User: The target is a hemerythrin HHE cation binding domain-containing protein from Nitrospirillum, possibly just one domain of it.

Target sequence: MNITPYIKQHQEALDLVQKLQEKVQEAPPSVQEIVTILIELSGKLNFHLSMEDKFVYPKAVNSTNPELQSTARKMQTEMMEIAGAFTKYVGDWNSNSIQNNFEKFMSETALIATALKKRIDFEEANFYPLVRDHL

Starting minibinder: MTEEYRKEARRYQRRFFIEYLEEMAEYAKENGKNEDLLKSIEKLIKSVENSGDLDDEFWDLLEELMDRL

Computed backbone of the complex, before any changes:
């Protein structure tokens, strides 16, 4: 399978995560710019995950290659956990709540950014090569 | 995230699908794919621009286009 589009989508998501982390650290921070980035990042992740859920994971879990199949099943479970965590994060944070609890927002942003980066790094290092070579 | 923010995120998601389809169209042009394939990609782009929802018909058409590339 051609994995180049999925790697590009990862890079675009990571670019938005980097912008978010930079905006949170500005003095003073712009809550309006932060919310704009959160909305765009949410749209990017929804796009990317729907592409994976439609075209990658169904084929990988039904593969005859045991390593690809077992890796895909584990990664589906972990993806549901990260998607759930991101959904909770964007549900908790809006213009008002960010302003009222900015230090907590900064802390939770660092946690979600780390989780997303770690997931993307693992997919590109361990999952996508199997998808490329065996699908 | 407010309902308004969810609507905006869905608008971004649609824009990213359009961008993906536009890249497929450019790839098809650069690799000499037939005009019927290119027109099918462009028709799907207009469907995303005009439609609210990414339904089963959208996903089936997208899969067919990806298989022809």
């Amino acid at each position: 399978m051609n994995i180049t589009p999925y790697i590009k989508q990862h890079q675009e998501a990571l670019d938005l995560v980097q912008k978010l982390q930079e905006k949170v650290q500005e003095a003073p921070p712009s809550v309006q710019e932060i919310v704009t980035i959160l909305i765009e990042l949410s749209g990017k992740l929804n796009f990317h995950l729907s592409m994976e859920d439609k075209f990658v994971y169904p084929k990988a879990v039904n593969s005859t290659n045991p390593e690809l199949q077992s890796t895909a099943r584990k990664m589906q479970t972990e993806m549901m956990e990260i998607a759930g965590a991101f959904t909770k994060y964007v549900g908790d944070w809006n213009s008002n709540s960010i302003q009222n609890n900015f230090e907590k927002f900064m802390s939770e942003t660092a946690l979600i950014a780390t989780a997303l980066k770690k997931r993307i790094d693992f997919e590109e290092a361990n999952f996508y090569p199997l998808v490329r070579d065996h699908l | 995230m407010t309902e308004e923010y969810r609507k905006e995120a869905r608008r971004y998601q649609r824009r990213f699908f359009i961008e993906y389809l536009e890249e497929m169209a450019e790839y098809a042009k650069e690799n000499g794919k037939n005009e019927d394939l290119l027109k099918s990609i462009e028709k799907l782009i207009k469907s995303v621009e005009n439609s609210g929802d990414l339904d089963d018909e959208f996903w089936d058409l997208l899969e067919e286009l990806m298989d022809r590339l």

How does the starting design sit?

Advisor: Binder helix 1 lies along the target's Ile39, Gly43, Phe47 and Met51, with binder Glu23 pairing with target Lys8. Helix 3 covers target Phe55, and binder Met1 hydrogen bonds, backbone to backbone, with target Val90 and Gly91. These structures and all effects on binding are computed predictions, not measurements.

User: Each trial edits the current lead, initially the starting design, and the contacts named for a binder residue are on the target. What would you expect from aspartate 56 to glutamate, in helix 3, where Asp56 has no steady contact?

Advisor: Expect roughly unchanged binding. Glu56 finds no lasting partner either, so lengthening this acid probably matters little.

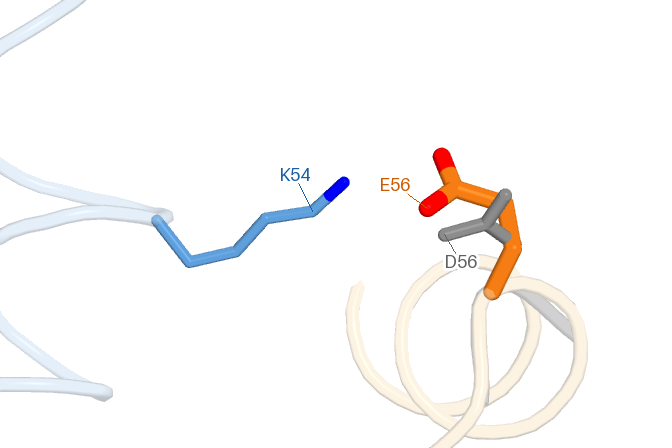
Aspartate 56 to glutamate near target Lys54, with the old side chain gray, the new one orange and target residues blue. Throughout, dashed lines are the polar contacts of just the one model drawn; the text follows the consensus of the predictions, so the two can differ.

User: Take tyrosine 12 to leucine, glutamate 19 to glutamine and glutamate 63 to tyrosine. Tyr12 touches Ile39 and Glu40, Glu19 nothing steadily, and Glu63, in helix 3, Phe55. Is the variant predicted to bind more or less avidly?

Advisor: Much less avidly, in the prediction. The edited positions keep their partners, but binder Gln13 loses Gly43 and binder Trp59 loses Met51. The helices may sit less snugly, though no single edit can be blamed.

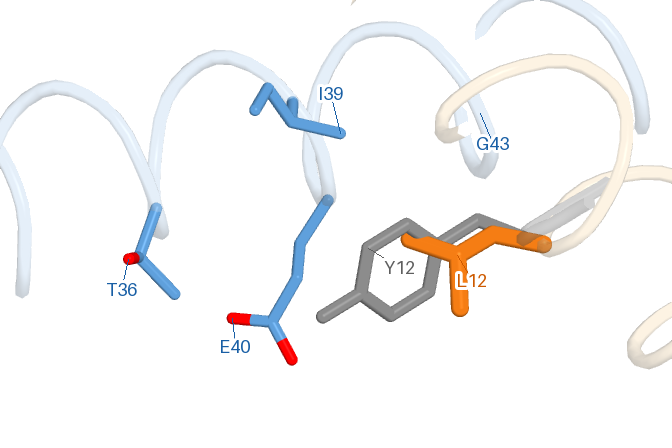
Tyrosine 12 to leucine, with target Ile39, Glu40 and Gly43.

User: Gln13, in helix 1, lies against Gly43, Asn46 and Phe47. Should glutamine 13 to glutamate count as a predicted gain of binding?

Advisor: Yes, it is predicted to gain binding and becomes the current lead. Glu13 keeps the same neighbors, while binder Phe16 reaches Glu40 and binder Glu63 forms a salt bridge with Lys59. A similarly shaped side chain may let the binder settle slightly differently, but its own contacts don't explain the gain.

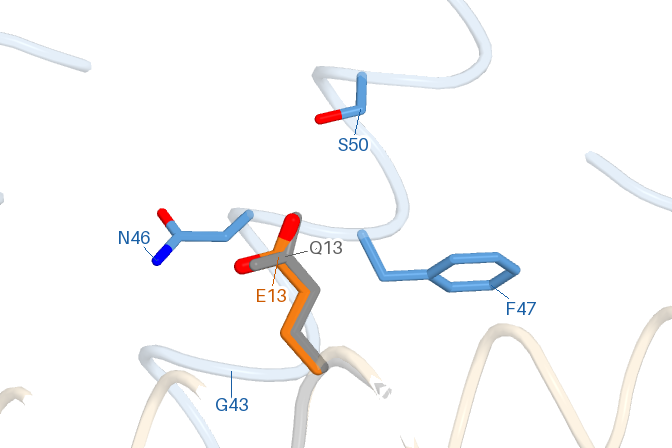
Glutamine 13 to glutamate, with target Gly43, Asn46 and Phe47.

User: Consider tyrosine 12 to histidine, phenylalanine 16 to isoleucine and tryptophan 59 to methionine. Tyr12 meets Ile39 and Glu40; Phe16 meets Glu40, Gly43, Lys44 and Phe47; Trp59 meets Ser50, Lys54 and Phe55. Should I expect binding to stay intact or change?

Advisor: Expect a large change for the worse. His12 trades Ile39 for Gly43, and Ile16 loses Glu40. Met59 adds Met51, and binder Asp60 pairs with Lys54. Shrinking these aromatic side chains together plausibly leaves the interface less filled, despite the added contacts.

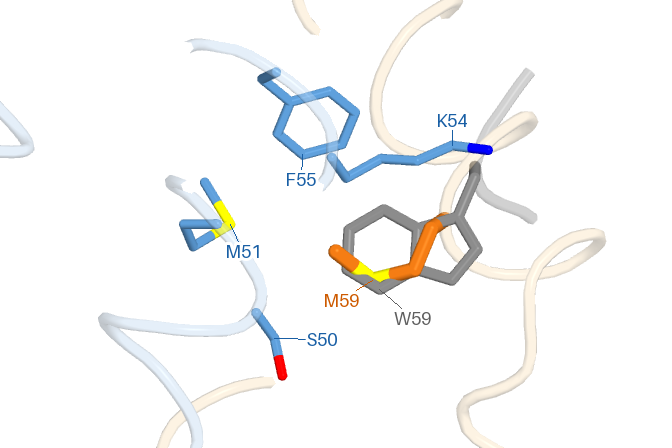
Tryptophan 59 to methionine, with target Ser50, Met51, Lys54 and Phe55.

User: Now phenylalanine 16 to serine, phenylalanine 17 to tryptophan and glutamate 23 to tyrosine. Phe16 spans Glu40 to Phe47, Phe17 touches Phe47, and Glu23 pairs with Lys8. Does the modelled association become less stable?

Advisor: Yes, it is predicted to be far less stable. Ser16 retains only Phe47, Trp17 adds Met51, and Tyr23 swaps its salt bridge for a hydrogen bond to Asn2 and contact with Pro5. Binder Glu19 nears the like-charged target Glu12, while binder Trp59 loses Ser50 and binder Glu63 loses both Phe55 and Lys59. Uncovering target Gly43, which has no side chain to fill the gap, may contribute.

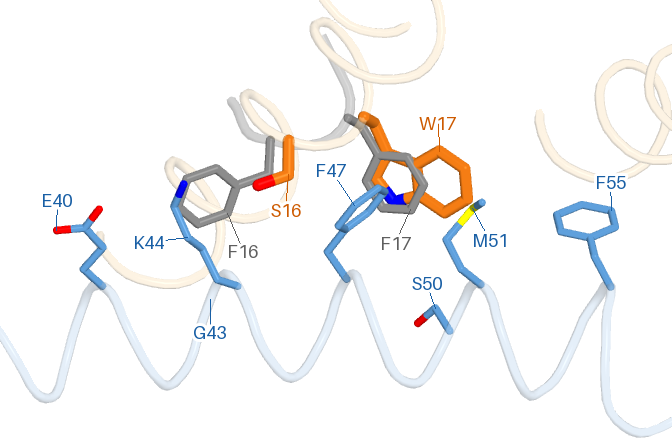
Phenylalanine 16 to serine and phenylalanine 17 to tryptophan, with target Gly43, Phe47 and Met51.

User: What would you expect from tyrosine 5 to serine, glutamate 8 to serine and glutamate 13 to aspartate? Tyr5 contacts Val35, Ile39 and Asn94, Glu8 contacts Ile39, and Glu13 contacts Gly43, Asn46 and Phe47.

Advisor: Expect much weaker binding. The binder can no longer be placed reliably, so there are no contacts to interpret. Serine and aspartate favor helices less than glutamate does, and these edits together might unsettle helix 1.

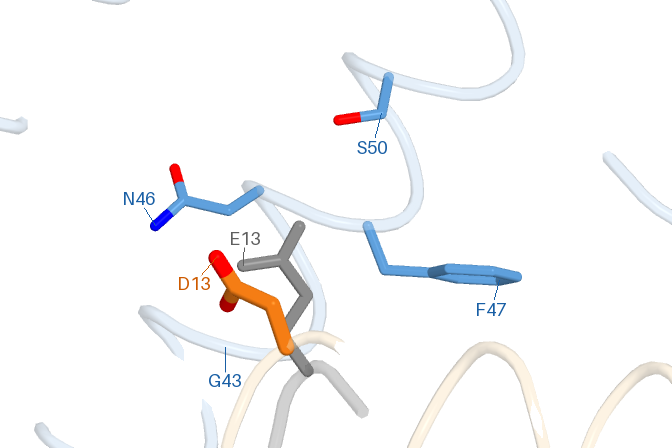
Glutamate 13 to aspartate, with target Gly43, Asn46 and Phe47.

User: Glu23 forms a salt bridge with Lys8. Is glutamate 23 to aspartate predicted to bind more or less avidly?

Advisor: About equally avidly, as modelled. The shorter acid still reaches Lys8, so length seems unimportant here.

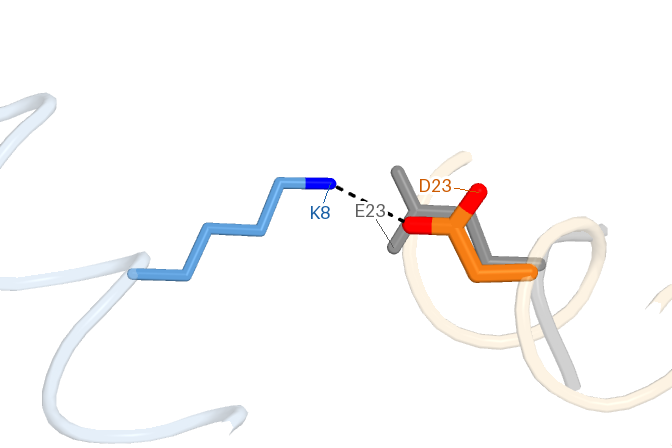
Glutamate 23 to aspartate, with target Lys8.

User: Ala9, in helix 1, only grazes Ile39, Ser42 and Gly43. Is alanine 9 to methionine a predicted gain of binding?

Advisor: No, predicted binding is neutral. Met9 rests against Ser42, Gly43 and Asn46. There is room for it, but this rather polar patch probably offers a hydrophobic chain little reward.

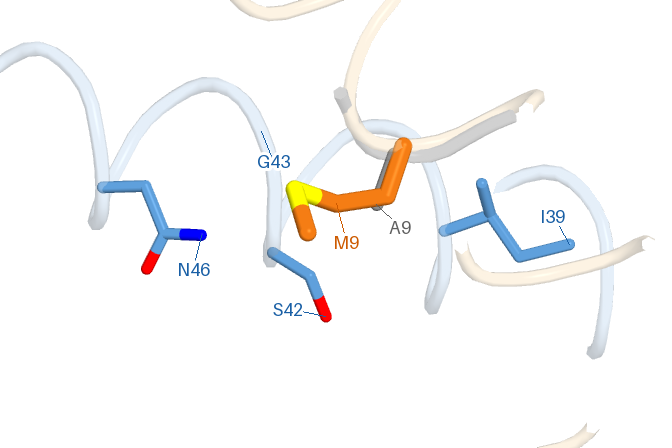
Alanine 9 to methionine, with target Ser42, Gly43 and Asn46.

User: Take tyrosine 5 to glycine, glutamate 23 to arginine and glutamate 63 to glutamine. Tyr5 touches Val35, Ile39 and Asn94; Glu23 pairs with Lys8; Glu63 touches Phe55 and pairs with Lys59. Should I expect intact or changed binding?

Advisor: Expect it to stay about intact. Gly5 just brushes Ile39, Arg23 lies against the like-charged Lys8, and Gln63 keeps only Phe55. Binder Met1 gains a backbone hydrogen bond with Trp93. Either the lost ring and salt bridges matter little, or that bond compensates.

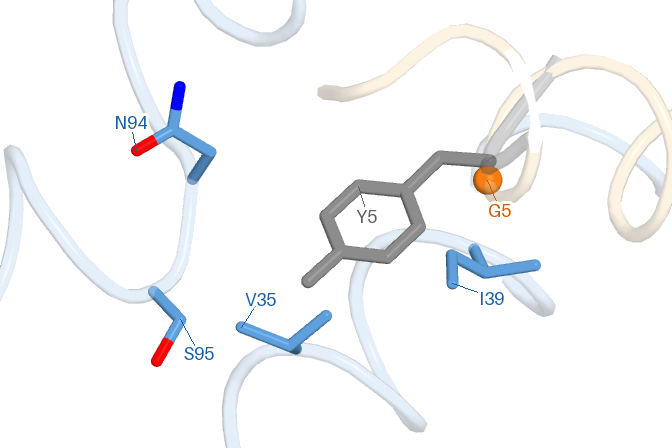
Tyrosine 5 to glycine, with target Val35, Ile39 and Asn94.

User: Phe16 covers Glu40, Gly43, Lys44 and Phe47. Does phenylalanine 16 to tyrosine make the modelled association less stable?

Advisor: No, predicted stability is about the same. The ring stays in place and its hydroxyl hydrogen bonds to the backbone of Glu40, while binder Tyr20 loses Pro5. The new bond may merely replace one with water.

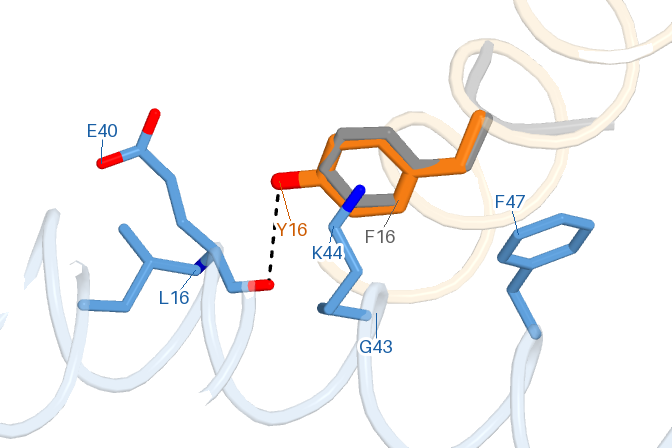
Phenylalanine 16 to tyrosine, with target Glu40, Gly43, Lys44 and Phe47.

User: What would you expect from tyrosine 5 to aspartate, glutamate 63 to aspartate and methionine 66 to histidine? Tyr5 meets Val35, Ile39 and Asn94, Glu63 meets Phe55 and Lys59, and Met66, in helix 3, meets Phe55.

Advisor: Expect stronger binding, probably, and this becomes the current lead. Asp5 touches only Ile39, Asp63 keeps Phe55 and the Lys59 salt bridge, and His66 stays on Phe55. Binder Met1 gains Ser42 and the backbone bond with Trp93, and binder Ala9 closes onto Ile39. A smaller residue 5 may let this end approach more closely, but glycine allowed the same bond without a gain, and no edit can be credited alone.

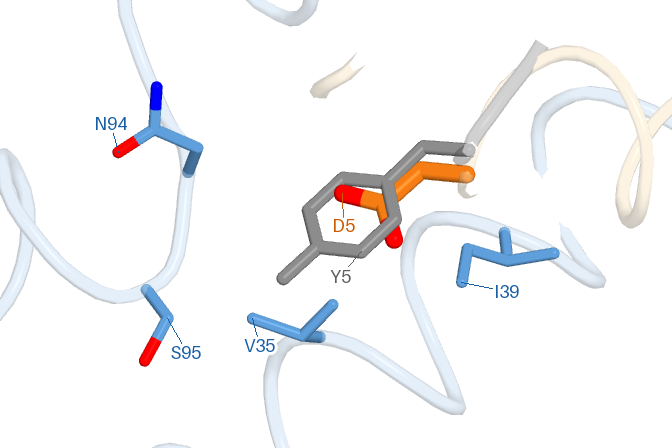
Tyrosine 5 to aspartate, with target Val35, Ile39 and Asn94.

User: Consider methionine 1 to phenylalanine, phenylalanine 16 to tyrosine and glutamate 23 to aspartate. Met1 touches Ser42 and Val90, with backbone bonds to Val90 and Trp93; Phe16 now touches Gly43, Lys44 and Phe47; Glu23 pairs with Lys8. Is predicted binding more or less avid?

Advisor: About equally avid, in the prediction. Phe1 adds Leu38 and Ile39, Tyr16 bonds to the Glu40 backbone, and Asp23 keeps Lys8. Binder Ala9 loses Ile39, so contact there may simply be redistributed.

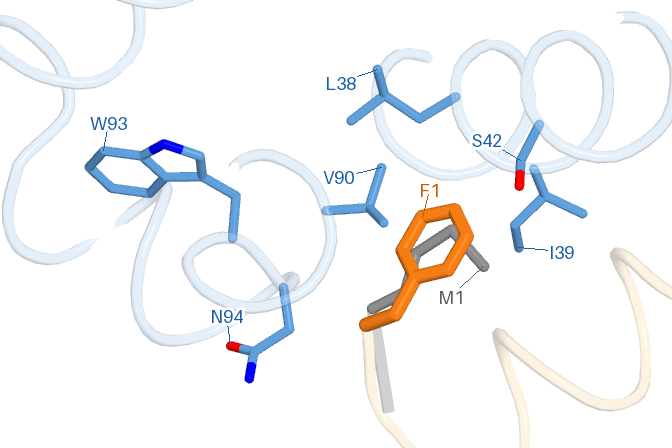
Methionine 1 to phenylalanine, with target Leu38, Ile39, Ser42 and Val90.

User: Is phenylalanine 16 to tyrosine alone a predicted gain on this lead, where Phe16 lies over Gly43, Lys44 and Phe47?

Advisor: No, binding is predicted to be neutral. Tyr16 again bonds to the Glu40 backbone, and binder Tyr12 also hydrogen bonds to Glu40. The ring seems to matter more than added polar contacts.

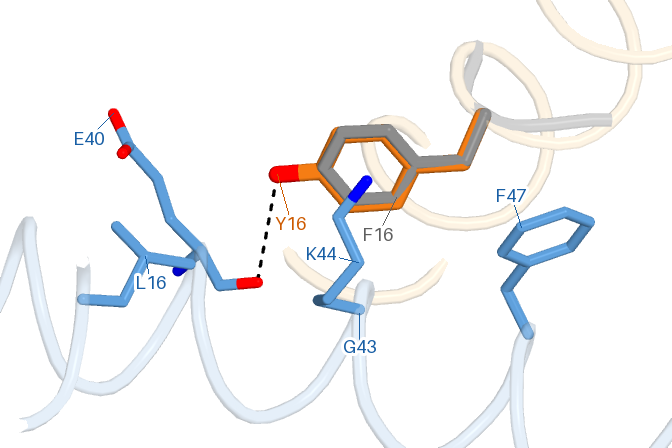
Phenylalanine 16 to tyrosine, with target Glu40, Gly43, Lys44 and Phe47.

User: Now glutamate 13 to phenylalanine, phenylalanine 17 to leucine and glutamate 23 to arginine. Glu13 touches Gly43, Asn46 and Phe47; Phe17 touches Phe47 and Met51; Glu23 pairs with Lys8. Should I expect binding to hold or change?

Advisor: Expect it roughly to hold. Phe13 trades Gly43 for Ser50, Leu17 keeps only Phe47, Arg23 sits against the like-charged Lys8, and binder Trp59 loses Ser50. The new ring may offset the one removed, and neither acid looks indispensable.

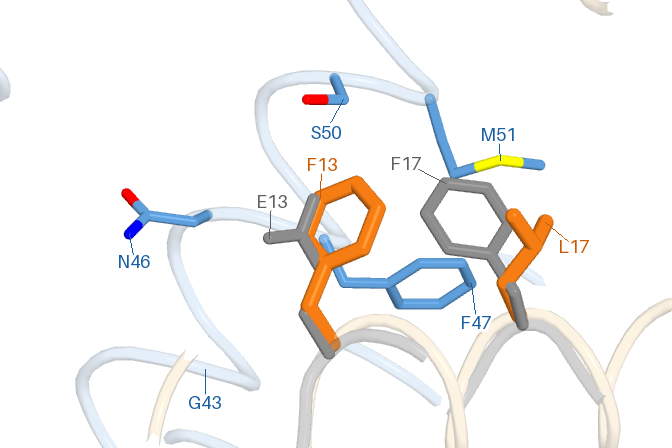
Glutamate 13 to phenylalanine and phenylalanine 17 to leucine, with target Asn46, Phe47, Ser50 and Met51.

User: Take phenylalanine 17 to tyrosine, tyrosine 20 to tryptophan and aspartate 63 to isoleucine. Phe17 and Tyr20 share Phe47 and Met51, Tyr20 also reaches Pro5, and Asp63 meets Phe55 and Lys59. Does the modelled association become less stable?

Advisor: Yes, predicted stability drops sharply. Tyr17 keeps its partners, Trp20 loses Pro5, and Ile63 keeps Phe55 without the salt bridge. Binder His66 gains a hydrogen bond to target Tyr6, and binder Asp67 pairs with Lys59. These contacts don't readily explain the drop, though larger rings may crowd Phe47 and Met51.

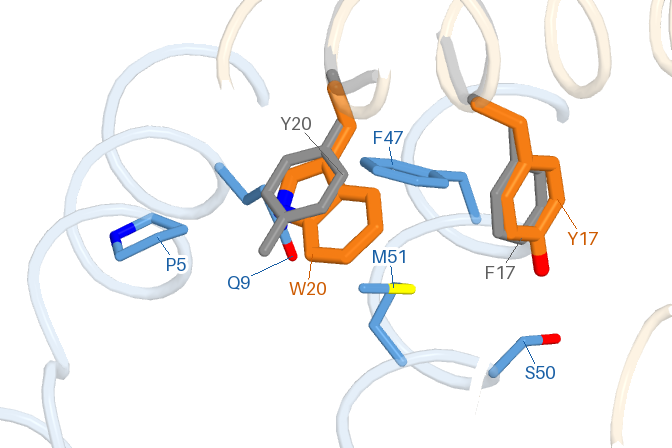
Tyrosine 20 to tryptophan and phenylalanine 17 to tyrosine, with target Pro5, Phe47 and Met51.

User: What would you expect from methionine 1 to phenylalanine alone? Met1 touches Ser42 and Val90 and bonds to the Val90 and Trp93 backbones.

Advisor: Expect little change in binding. Phe1 keeps all that and adds Leu38 and Ile39, while binder Ala9 again loses Ile39. Backbone bonds need no particular side chain, which may explain the tolerance.

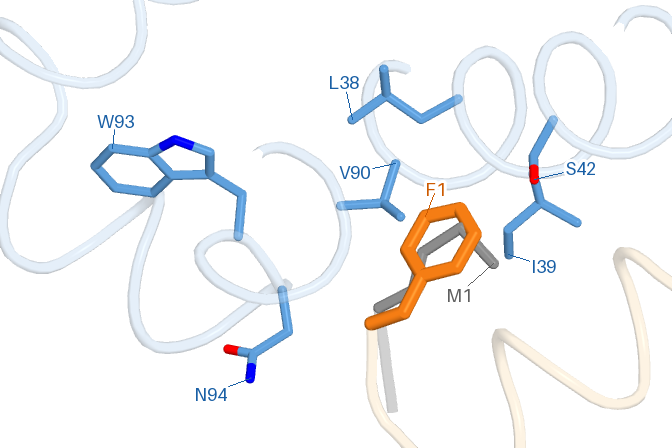
Methionine 1 to phenylalanine, with target Leu38, Ile39, Val90 and Trp93.

User: Asp36, in helix 2, has no lasting target contact. Is aspartate 36 to serine predicted to bind more or less avidly?

Advisor: About equally, as modelled. Ser36 likewise stays clear of the target, presumably too distant to matter.

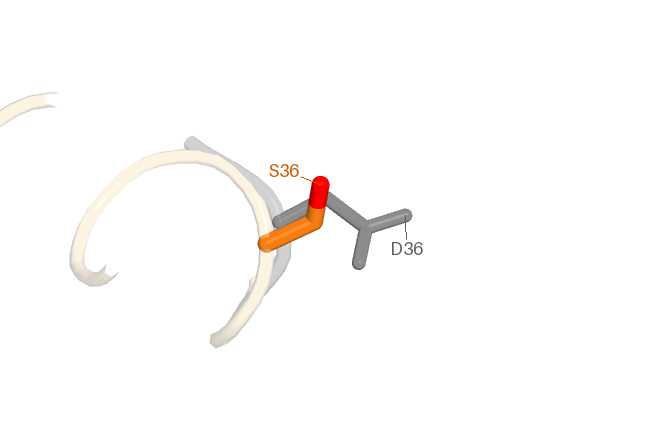
Aspartate 36 to serine, with no target residue close enough to draw.

User: Tyr12 rests on Ile39 and Glu40. Is tyrosine 12 to leucine alone a predicted gain of binding?

Advisor: No, it is predicted to be neutral. Leu12 keeps both contacts, so a ring appears unnecessary. This suggests that the earlier loss involving Leu12 depended on the accompanying edits or the different lead.

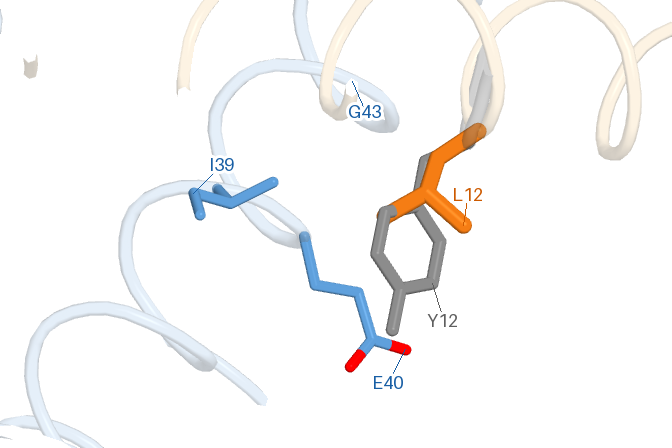
Tyrosine 12 to leucine, with target Ile39, Glu40 and Gly43.

User: Should I expect tyrosine 12 to lysine, at that same spot on Ile39 and Glu40, to leave binding intact or change it?

Advisor: Expect it to remain about intact. Lys12 only skims Ile39, Glu40 and Gly43, forming no salt bridge. This position probably contributes little.

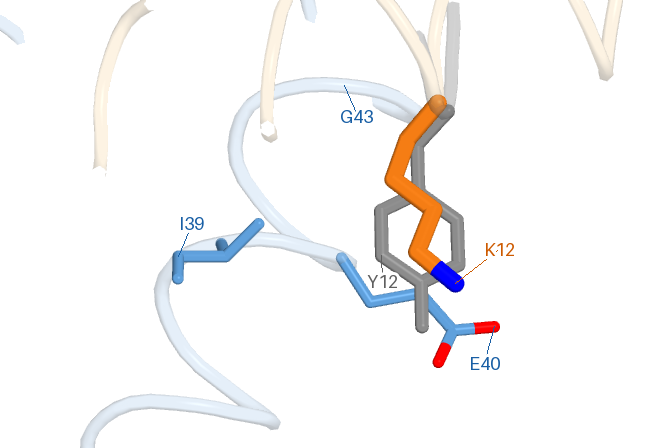
Tyrosine 12 to lysine, with target Ile39, Glu40 and Gly43.

User: Which design is best overall, and what does this target want?

Advisor: The best carries glutamine 13 to glutamate, tyrosine 5 to aspartate, glutamate 63 to aspartate and methionine 66 to histidine. It is predicted to bind better than the start, with a confidently modelled interface.

Final sequence: MTEEDRKEARRYERRFFIEYLEEMAEYAKENGKNEDLLKSIEKLIKSVENSGDLDDEFWDLLDELHDRL

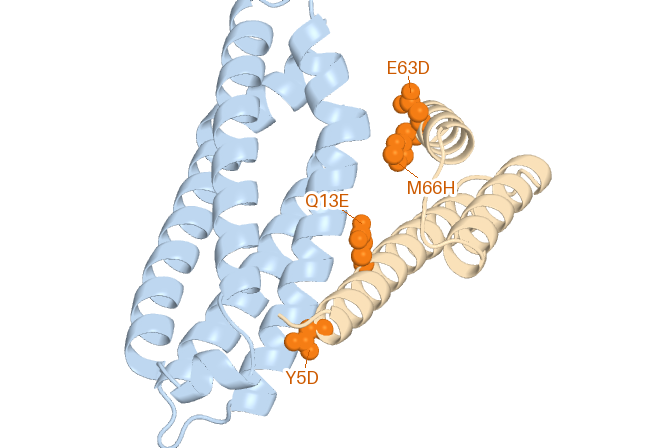
The final complex, with the target pale blue, the binder pale orange and side chains differing from the start as orange spheres.

The predictions favor an aromatic core: binder Phe16, Phe17 and Tyr20 around target Gly43, Phe47 and Met51, and binder Trp59 against target Lys54 and Phe55. Position 16 takes phenylalanine or tyrosine. Glutamate at 13 is the only individually demonstrated improvement in the predictions. They also favor Asp5, Asp63 and His66 as a set, with the binder's first residue bonded to the target's Val90 and Trp93 backbones.

Binder positions 1, 9, 12, 23, 36 and 56 tolerate substitution, and extra contacts alone bring no dependable gain. The predictions disfavor combinations that shrink residue 16, enlarge residue 17, put tyrosine or isoleucine at 63, or shorten residues 5, 8 and 13 together. Each warning comes from grouped edits, so the individual culprits remain uncertain.